User: An aspartate sits at the tip of a helix in my target, an HMA domain-containing protein from Bacteria candidate phyla. How does my antibody Fv meet it?

Target: MKIQWTIDKMKCDGCVETIAQALLLVDGLSDVTVDLNSKSVAFTADHQAAVDAARQALQAAGFPARG

Starting design: VH: QVQLQQSGPEVVKPGASVKMSCKASGYDFTDYYMHWVRQKPGQGLDWIGYINPYDGDTDYDEKFKGKATLTSDTSTSTAYMELSSLRSEDTAVYYCARGLSPTRPLSYLPYWGQGTLVTVSS VL: DIVMTQSPDSLAVSLGERVTMNCKSSQSLFDSRFNGNKLAWYQQKPGQSPKLLIYWGFIRYSGVPDRFSGSGSGTDFTLTISSVQAEDVAVYYCQQIYSGPTFGGGTKLEIK

The two are predicted to dock like this:
């Protein structure tokens, strides 16, 4: 499953690092990109549970996703 | 628009010192550590050290202690490296590079200056 | 110091080929506090400064084409280019930041 979300609060390189660290906690993600210029995250997830976990991890880190 | 503009090439004799600059723009200079990296001709990359422009805190790889001195000037958003007691084996390109994370001194390096060539020639 | 060993030293491939290159560290780069490996990959094209490609072992940095991917864990890491382009001619370096940073010796990629 290919996912691409917008992260409206992604404003600086510190945000990029925090978002990356949050996604590290989620099993089943591959092909991960965190792009500051477009304020987006993209990844491939093994299962829907990994997608749900990624959304929850980003929200818990203070970077809720749209999409 | 993060940019790191380094000073021009230097040709010096053995035993001399050289001080090079790295002018930062496009971000708040004091929010991020500045790193320095050496690349000898035809060789790989050697980490030299970092400076935190906020408080002047520095750390160096052991082989550069006593050789390199890192300073910064917040009023001009410029980092400096001075190399002392130069020898022919110090001939290299020297890069400044800005860290990704403002909260960690050791960080991945997304932004690099163009490099300063220092040539030590008798 | 953590020693970083890259292989091969160089390789030459045709356009569109899949390429892998390896990086081995003398000790584990896994940091359990972050659930991640403190490993980066850089690209240095001829006459240019290094460019960050991959960090945390597998996360692609902003603006890096998706043909670049990182994998591996612990002490063994791989950079893959799924379909090599002419602009990929460069030397590729791995770097650890688990401790005082060290770089691998590099892998030079050429196009036949």
């Amino acid at each position: 499953m290919k996912i691409q979300w917008t992260i409206d609060k992604m404003k600086c390189d510190g945000c990029v690092e925090t978002i990356a660290q949050a996604l590290l906690l989620v099993d089943g993600l591959s092909d991960v990109t965190v792009d500051l210029n477009s304020k987006s995250v993209a990844f491939t997830a093994d299962h829907q549970a990994a997608v749900d976990a990624a959304r929850q991890a980003l929200q818990a880190a203070g970077f809720p996703a749209r999409g | 628009q993060v940019q790191l503009q380094q000073s021009g090439p230097e040709v010096v004799k053995p035993g001399a010192s050289v001080k090079m600059s790295c002018k930062a723009s496009g971000y708040d200079f004091t929010d991020y550590y500045m790193h320095w990296v050496r690349q000898k001709p035809g060789q790989g990359l050697d980490w030299i050290g970092y400076i935190n422009p906020y408080d002047g805190d520095t750390d160096y790889d052991e082989k550069f202690k006593g050789k390199a001195t890192l300073t910064s000037d917040t009023s001009t958003s410029t980092a400096y490296m001075e190399l002392s007691s130069l020898r022919s084996e110090d001939t290299a390109v020297y890069y400044c590079a800005r860290g990704l994370s403002p909260t960690r001194p050791l960080s991945y390096l997304p932004y690099w200056g163009q490099g300063t060539l220092v040539t030590v020639s008798s | 110091d953590i020693v970083m060993t890259q292989s091969p030293d160089s390789l030459a491939v045709s356009l569109g080929e899949r390429v892998t290159m390896n990086c081995k560290s003398s000790q584990s780069l896994f940091d359990s506090r972050f659930n991640g490996n403190k490993l980066a990959w850089y690209q240095q094209k001829p006459g240019q400064s290094p460019k960050l490609l991959i960090y945390w072992g597998f996360i692609r940095y902003s603006g890096v084409p998706d043909r670049f991917s990182g994998s591996g864990s612990g002490t063994d890491f791989t950079l893959t280019i799924s379909s090599v382009q002419a602009e990929d001619v460069a030397v590729y370096y791995c770097q650890q930041i688990y401790s005082g940073p060290t770089f691998g010796g590099g892998t030079k990629l050429e196009i036949k």

Advisor: Every structure and outcome here comes from comparing computed models, not from measurement. With each chain numbered sequentially, that residue is target Asp13, which meets heavy Arg98 and Tyr111. The light chain covers the helix further along, and its CDR-L2 pairs with the neighbouring target strand. Each variant is compared with the reference, the best design so far.

User: Is the light Y55K+F58T variant predicted to be the better binder?

Advisor: No, it is predicted far worse. In the reference, light Tyr55 rests on target Ala20, and light Phe58 on target Leu24 and Val32. The variant cannot be placed reliably. Losing aromatic cover over this nonpolar patch may be responsible, but neither edit is isolated.

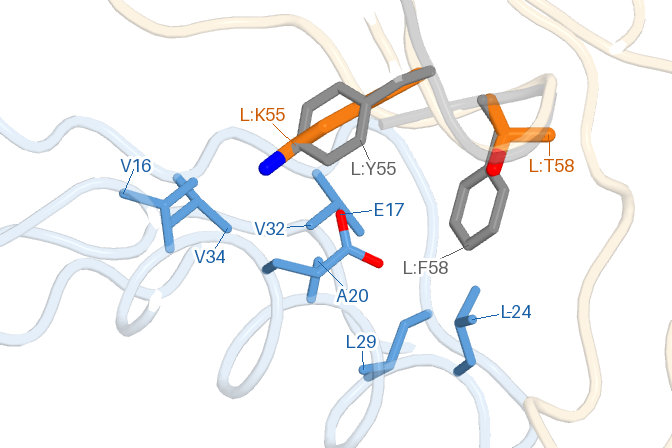
Light Y55K+F58T overlaid on the reference pose near target Ala20, Leu24 and Val32, with old side chains gray, new ones orange and target residues blue. Dashes in these pictures mark polar contacts in a single prediction; a bond that most other predictions lack is treated as absent in the text.

User: Does light N35Y+R60Y weaken or strengthen the association?

Advisor: It greatly weakens the predicted association. Light Asn35 hydrogen-bonds to the backbone of target Leu24. Light Arg60 forms a salt bridge with target Asp31, bonds to Thr33 and pairs backbones with Val32 and Val34. With both tyrosines there is no dependable binding geometry, perhaps because those polar side chains are missed.

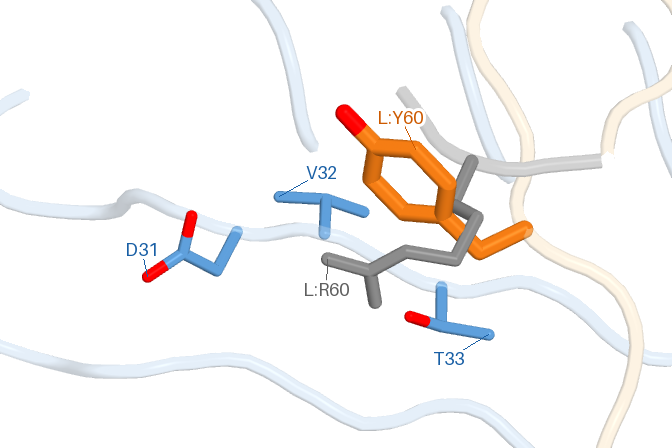
Light R60Y beside target Asp31, Val32 and Thr33.

User: Does heavy P110A + light F34Y hold the target more tightly?

Advisor: Yes, according to the prediction, and it becomes the reference. Heavy position 110 has no stable target contact either way, and light Tyr34 lies against target Gln21 as the phenylalanine does. Light Ser62 trades its hydrogen bond to target Asp35 for one to the Val34 backbone, while the light Gly63 backbone picks up Asp35. Neither edit can take the credit alone.

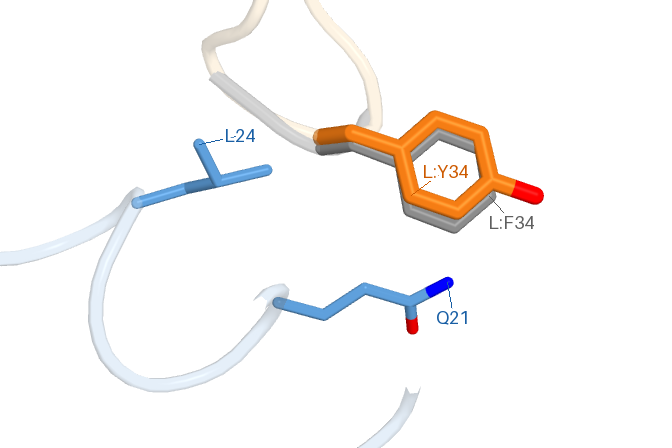
Light F34Y beside target Gln21 and Leu24.

User: Light Y55F would impair recognition of the target. True?

Advisor: Not true; predicted recognition improves, and the edit is kept. Without its hydroxyl, this framework ring touches target Val16 as well as Ala20, suggesting that a wholly nonpolar ring suits this face of the helix.

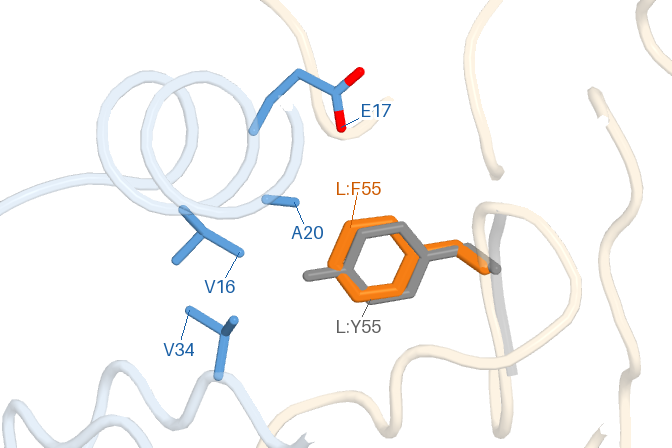
Light Y55F with target Val16, Glu17, Ala20 and Val34.

User: Is light G36M+R60V predicted to bind better?

Advisor: No, far worse, with no reliable placement. Light Gly36 only grazes target Leu24, and methionine may crowd the loop. Valine cannot reproduce the side-chain bonds from light Arg60 to target Asp31 and Thr33. Both variants lacking this arginine fare badly, though each carries another edit.

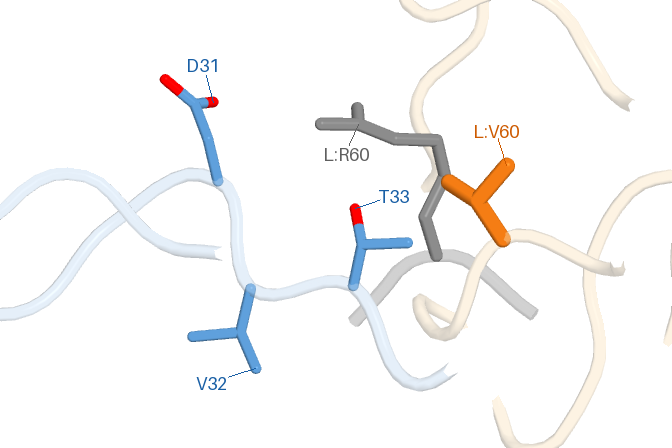
Light R60V beside target Asp31, Val32 and Thr33.

User: Does heavy Y108V weaken or strengthen the association?

Advisor: It weakens it sharply in the model. Heavy Tyr108, in CDR-H3, merely brushes target Glu17, and valine makes no lasting contact. Heavy Ser101 gains a hydrogen bond to Glu17, but light Trp56 loses its own, and light Phe55 leaves target Val16. The tyrosine may therefore brace neighbouring binder residues.

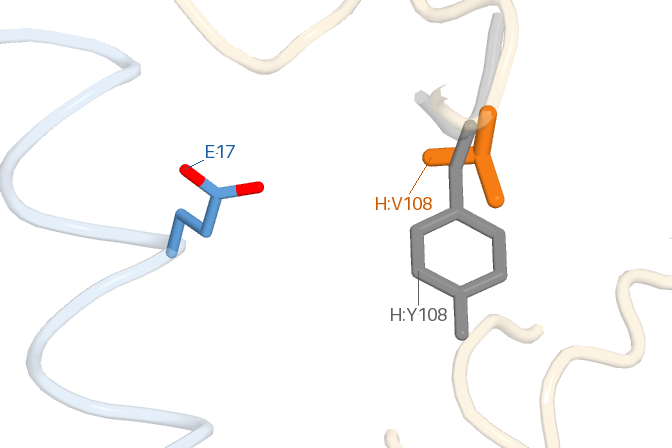
Heavy Y108V near target Glu17.

User: Does light F58R grip more tightly?

Advisor: Seemingly yes; the predicted grip improves, making this the reference. Phenylalanine lies against target Leu24 and Val32, whereas arginine only skims those two, Leu23 and Leu29. Such faint contacts do not explain the gain.

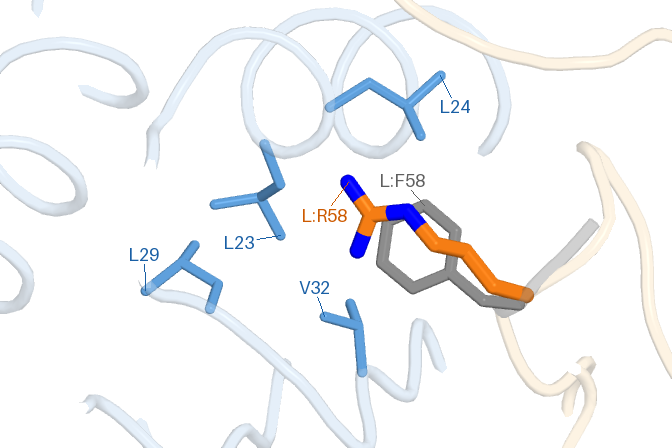
Light F58R among target Leu23, Leu24, Leu29 and Val32.

User: Heavy L100R would impair recognition. True?

Advisor: True, predicted recognition suffers badly. Heavy Leu100 sits against target Asp13 and Val16. Arginine keeps Val16 and adds a salt bridge to target Glu17, but leaves Asp13. Light Ser62 also exchanges its bonds to the target backbone for bonds to Asp35 and Asn37. The new charge pair apparently cannot repay these changes.

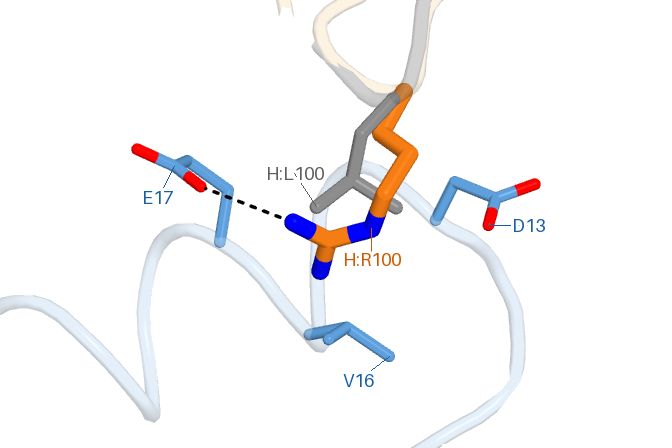
Heavy L100R with target Asp13, Val16 and Glu17.

User: Is light S62H predicted to be the better binder?

Advisor: No, much worse. Light Ser62 bonds to the backbones of target Val34 and Leu36. Histidine still touches target Asp35 and bonds to Asn37, but the backbone links disappear, as does the bond from light Gly63 to Asp35. Its bulk probably disturbs the strand pairing.

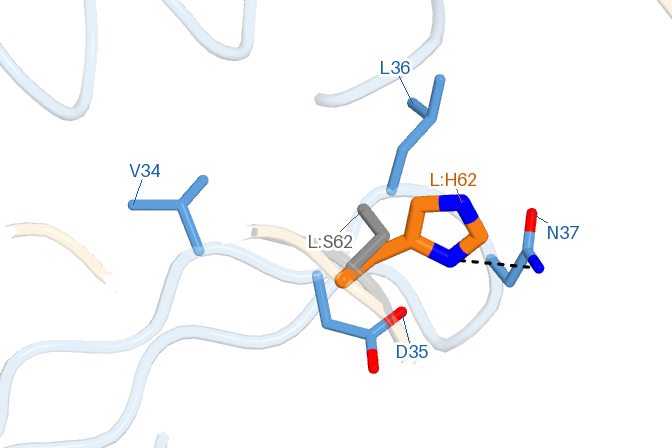
Light S62H along target Val34, Asp35, Leu36 and Asn37.

User: Does heavy N52S weaken or strengthen the association?

Advisor: Neither; the computed association is about the same, so the reference stands. This CDR-H2 position has no persistent target contact with either side chain.

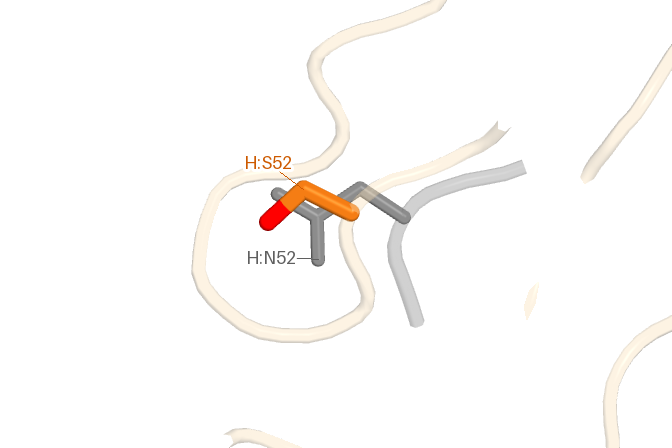
Heavy N52S, with no target residue near enough to draw.

User: Does heavy L100N hold on more tightly?

Advisor: Seemingly not; its modelled grip loosens. Asparagine stays against target Asp13 and hydrogen-bonds to it, but gives up Val16. New bonds also run from heavy Tyr32 to the target Gly14 backbone and from heavy Tyr108 to target Glu17. Since both polar replacements lose, leucine's nonpolar shape may matter more than added bonds.

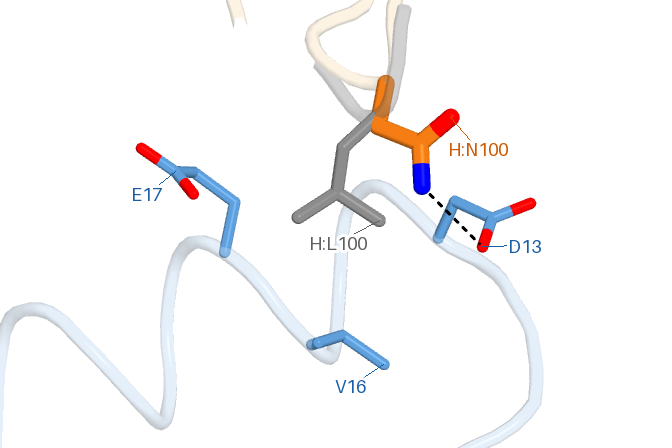
Heavy L100N with target Asp13, Val16 and Glu17.

User: Heavy R104S + light N35K would impair recognition. True?

Advisor: Not true; recognition is predicted to improve, and both edits carry forward. Heavy position 104 gives up a salt bridge with target Glu17. Light position 35 exchanges its bond to the target Leu24 backbone for contact with Leu25, plausibly through lysine's long carbon chain. Light Arg58 also gains a bond to the target Leu29 backbone. Which edit helps is unresolved.

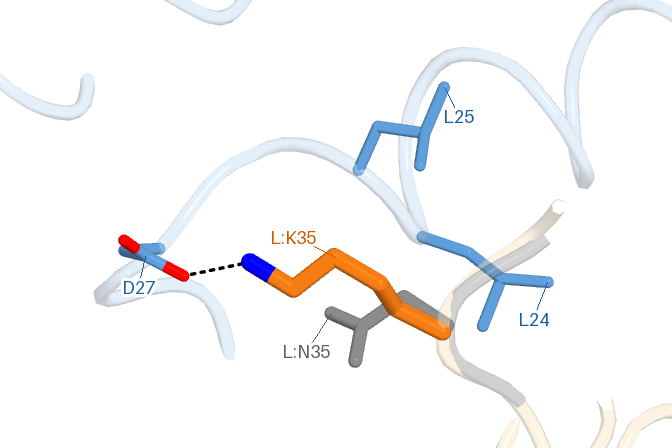
Light N35K near target Leu24, Leu25 and Asp27.

User: Is light W56L predicted to bind better?

Advisor: No, worse. Light Trp56 hydrogen-bonds to target Glu17 and spans Glu17, Gln21 and Leu24. Leucine reaches only target Ala20 and Leu24. Although heavy Ser101 and Tyr108 engage Glu17 instead, they seem not to replace a broad ring with its own hydrogen-bond donor.

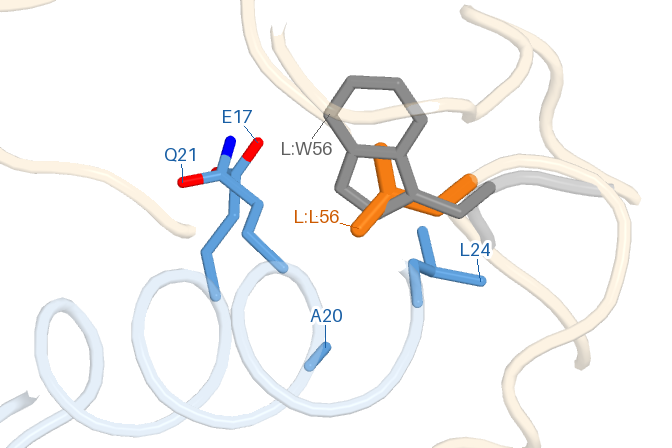
Light W56L with target Glu17, Ala20, Gln21 and Leu24.

User: Does the reversion light R58F weaken or strengthen the association?

Advisor: It weakens the predicted association, so arginine stays. Phenylalanine regains contact with target Leu24 and Val32 but cannot bond to the Leu29 backbone. That bond may help here, although arginine's earlier advantage appears without it.

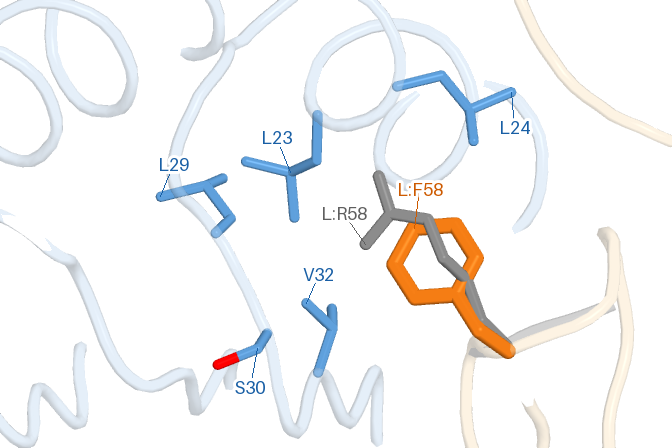
Light R58F near target Leu24, Leu29 and Val32.

User: Does light Y34F hold the target more tightly?

Advisor: Seemingly not; its predicted grip stays similar, and the reference keeps tyrosine. Either ring rests on target Gln21, so the hydroxyl looks dispensable. This hints that heavy P110A contributes to the earlier paired gain, though the surrounding sequence now differs.

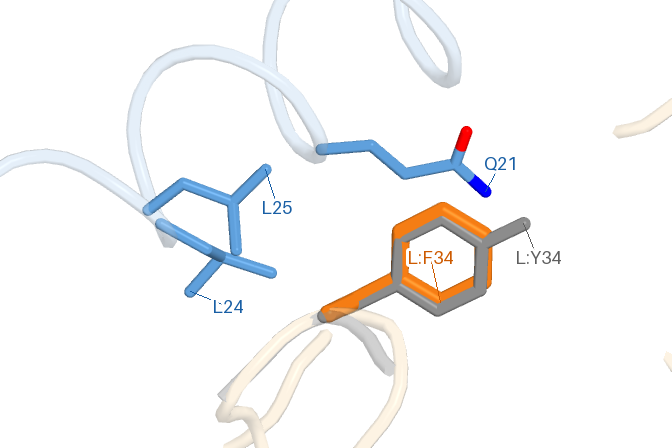
Light Y34F beside target Gln21, Leu24 and Leu25.

User: Which design comes out best overall?

Advisor: The one carrying heavy R104S+P110A and light F34Y+N35K+Y55F+F58R. It is predicted to bind far better than the start, with a confidently modelled interface.

Final design: VH: QVQLQQSGPEVVKPGASVKMSCKASGYDFTDYYMHWVRQKPGQGLDWIGYINPYDGDTDYDEKFKGKATLTSDTSTSTAYMELSSLRSEDTAVYYCARGLSPTSPLSYLAYWGQGTLVTVSS VL: DIVMTQSPDSLAVSLGERVTMNCKSSQSLFDSRYKGNKLAWYQQKPGQSPKLLIFWGRIRYSGVPDRFSGSGSGTDFTLTISSVQAEDVAVYYCQQIYSGPTFGGGTKLEIK

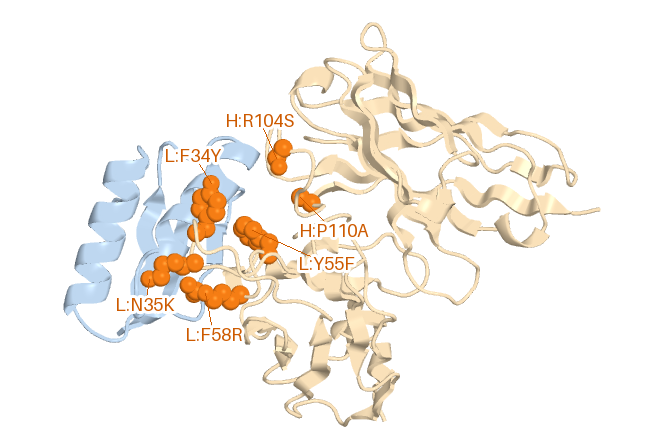
The final complex, with the target pale blue, the binder pale orange and side chains that differ from the start as orange spheres.

User: What does this target want from a binder?

Advisor: At target Asp13, the predictions favor a positive charge, a hydrogen-bond donor and a nonpolar neighbour: heavy Arg98, Tyr111 and Leu100. Along the helix, they favor hydrophobic cover from light Phe55, Trp56 and Ile59, with either ring tried at light position 34 and heavy Tyr108 as likely support. Along the target's loop and strand, they favor light Arg58 by Leu29, light Arg60 by Asp31, and a small residue like light Ser62 that permits backbone pairing.

They argue against polar replacements for heavy Leu100, shrinking heavy Tyr108 or light Trp56, adding bulk at light Ser62 and, less certainly, replacing light Arg60.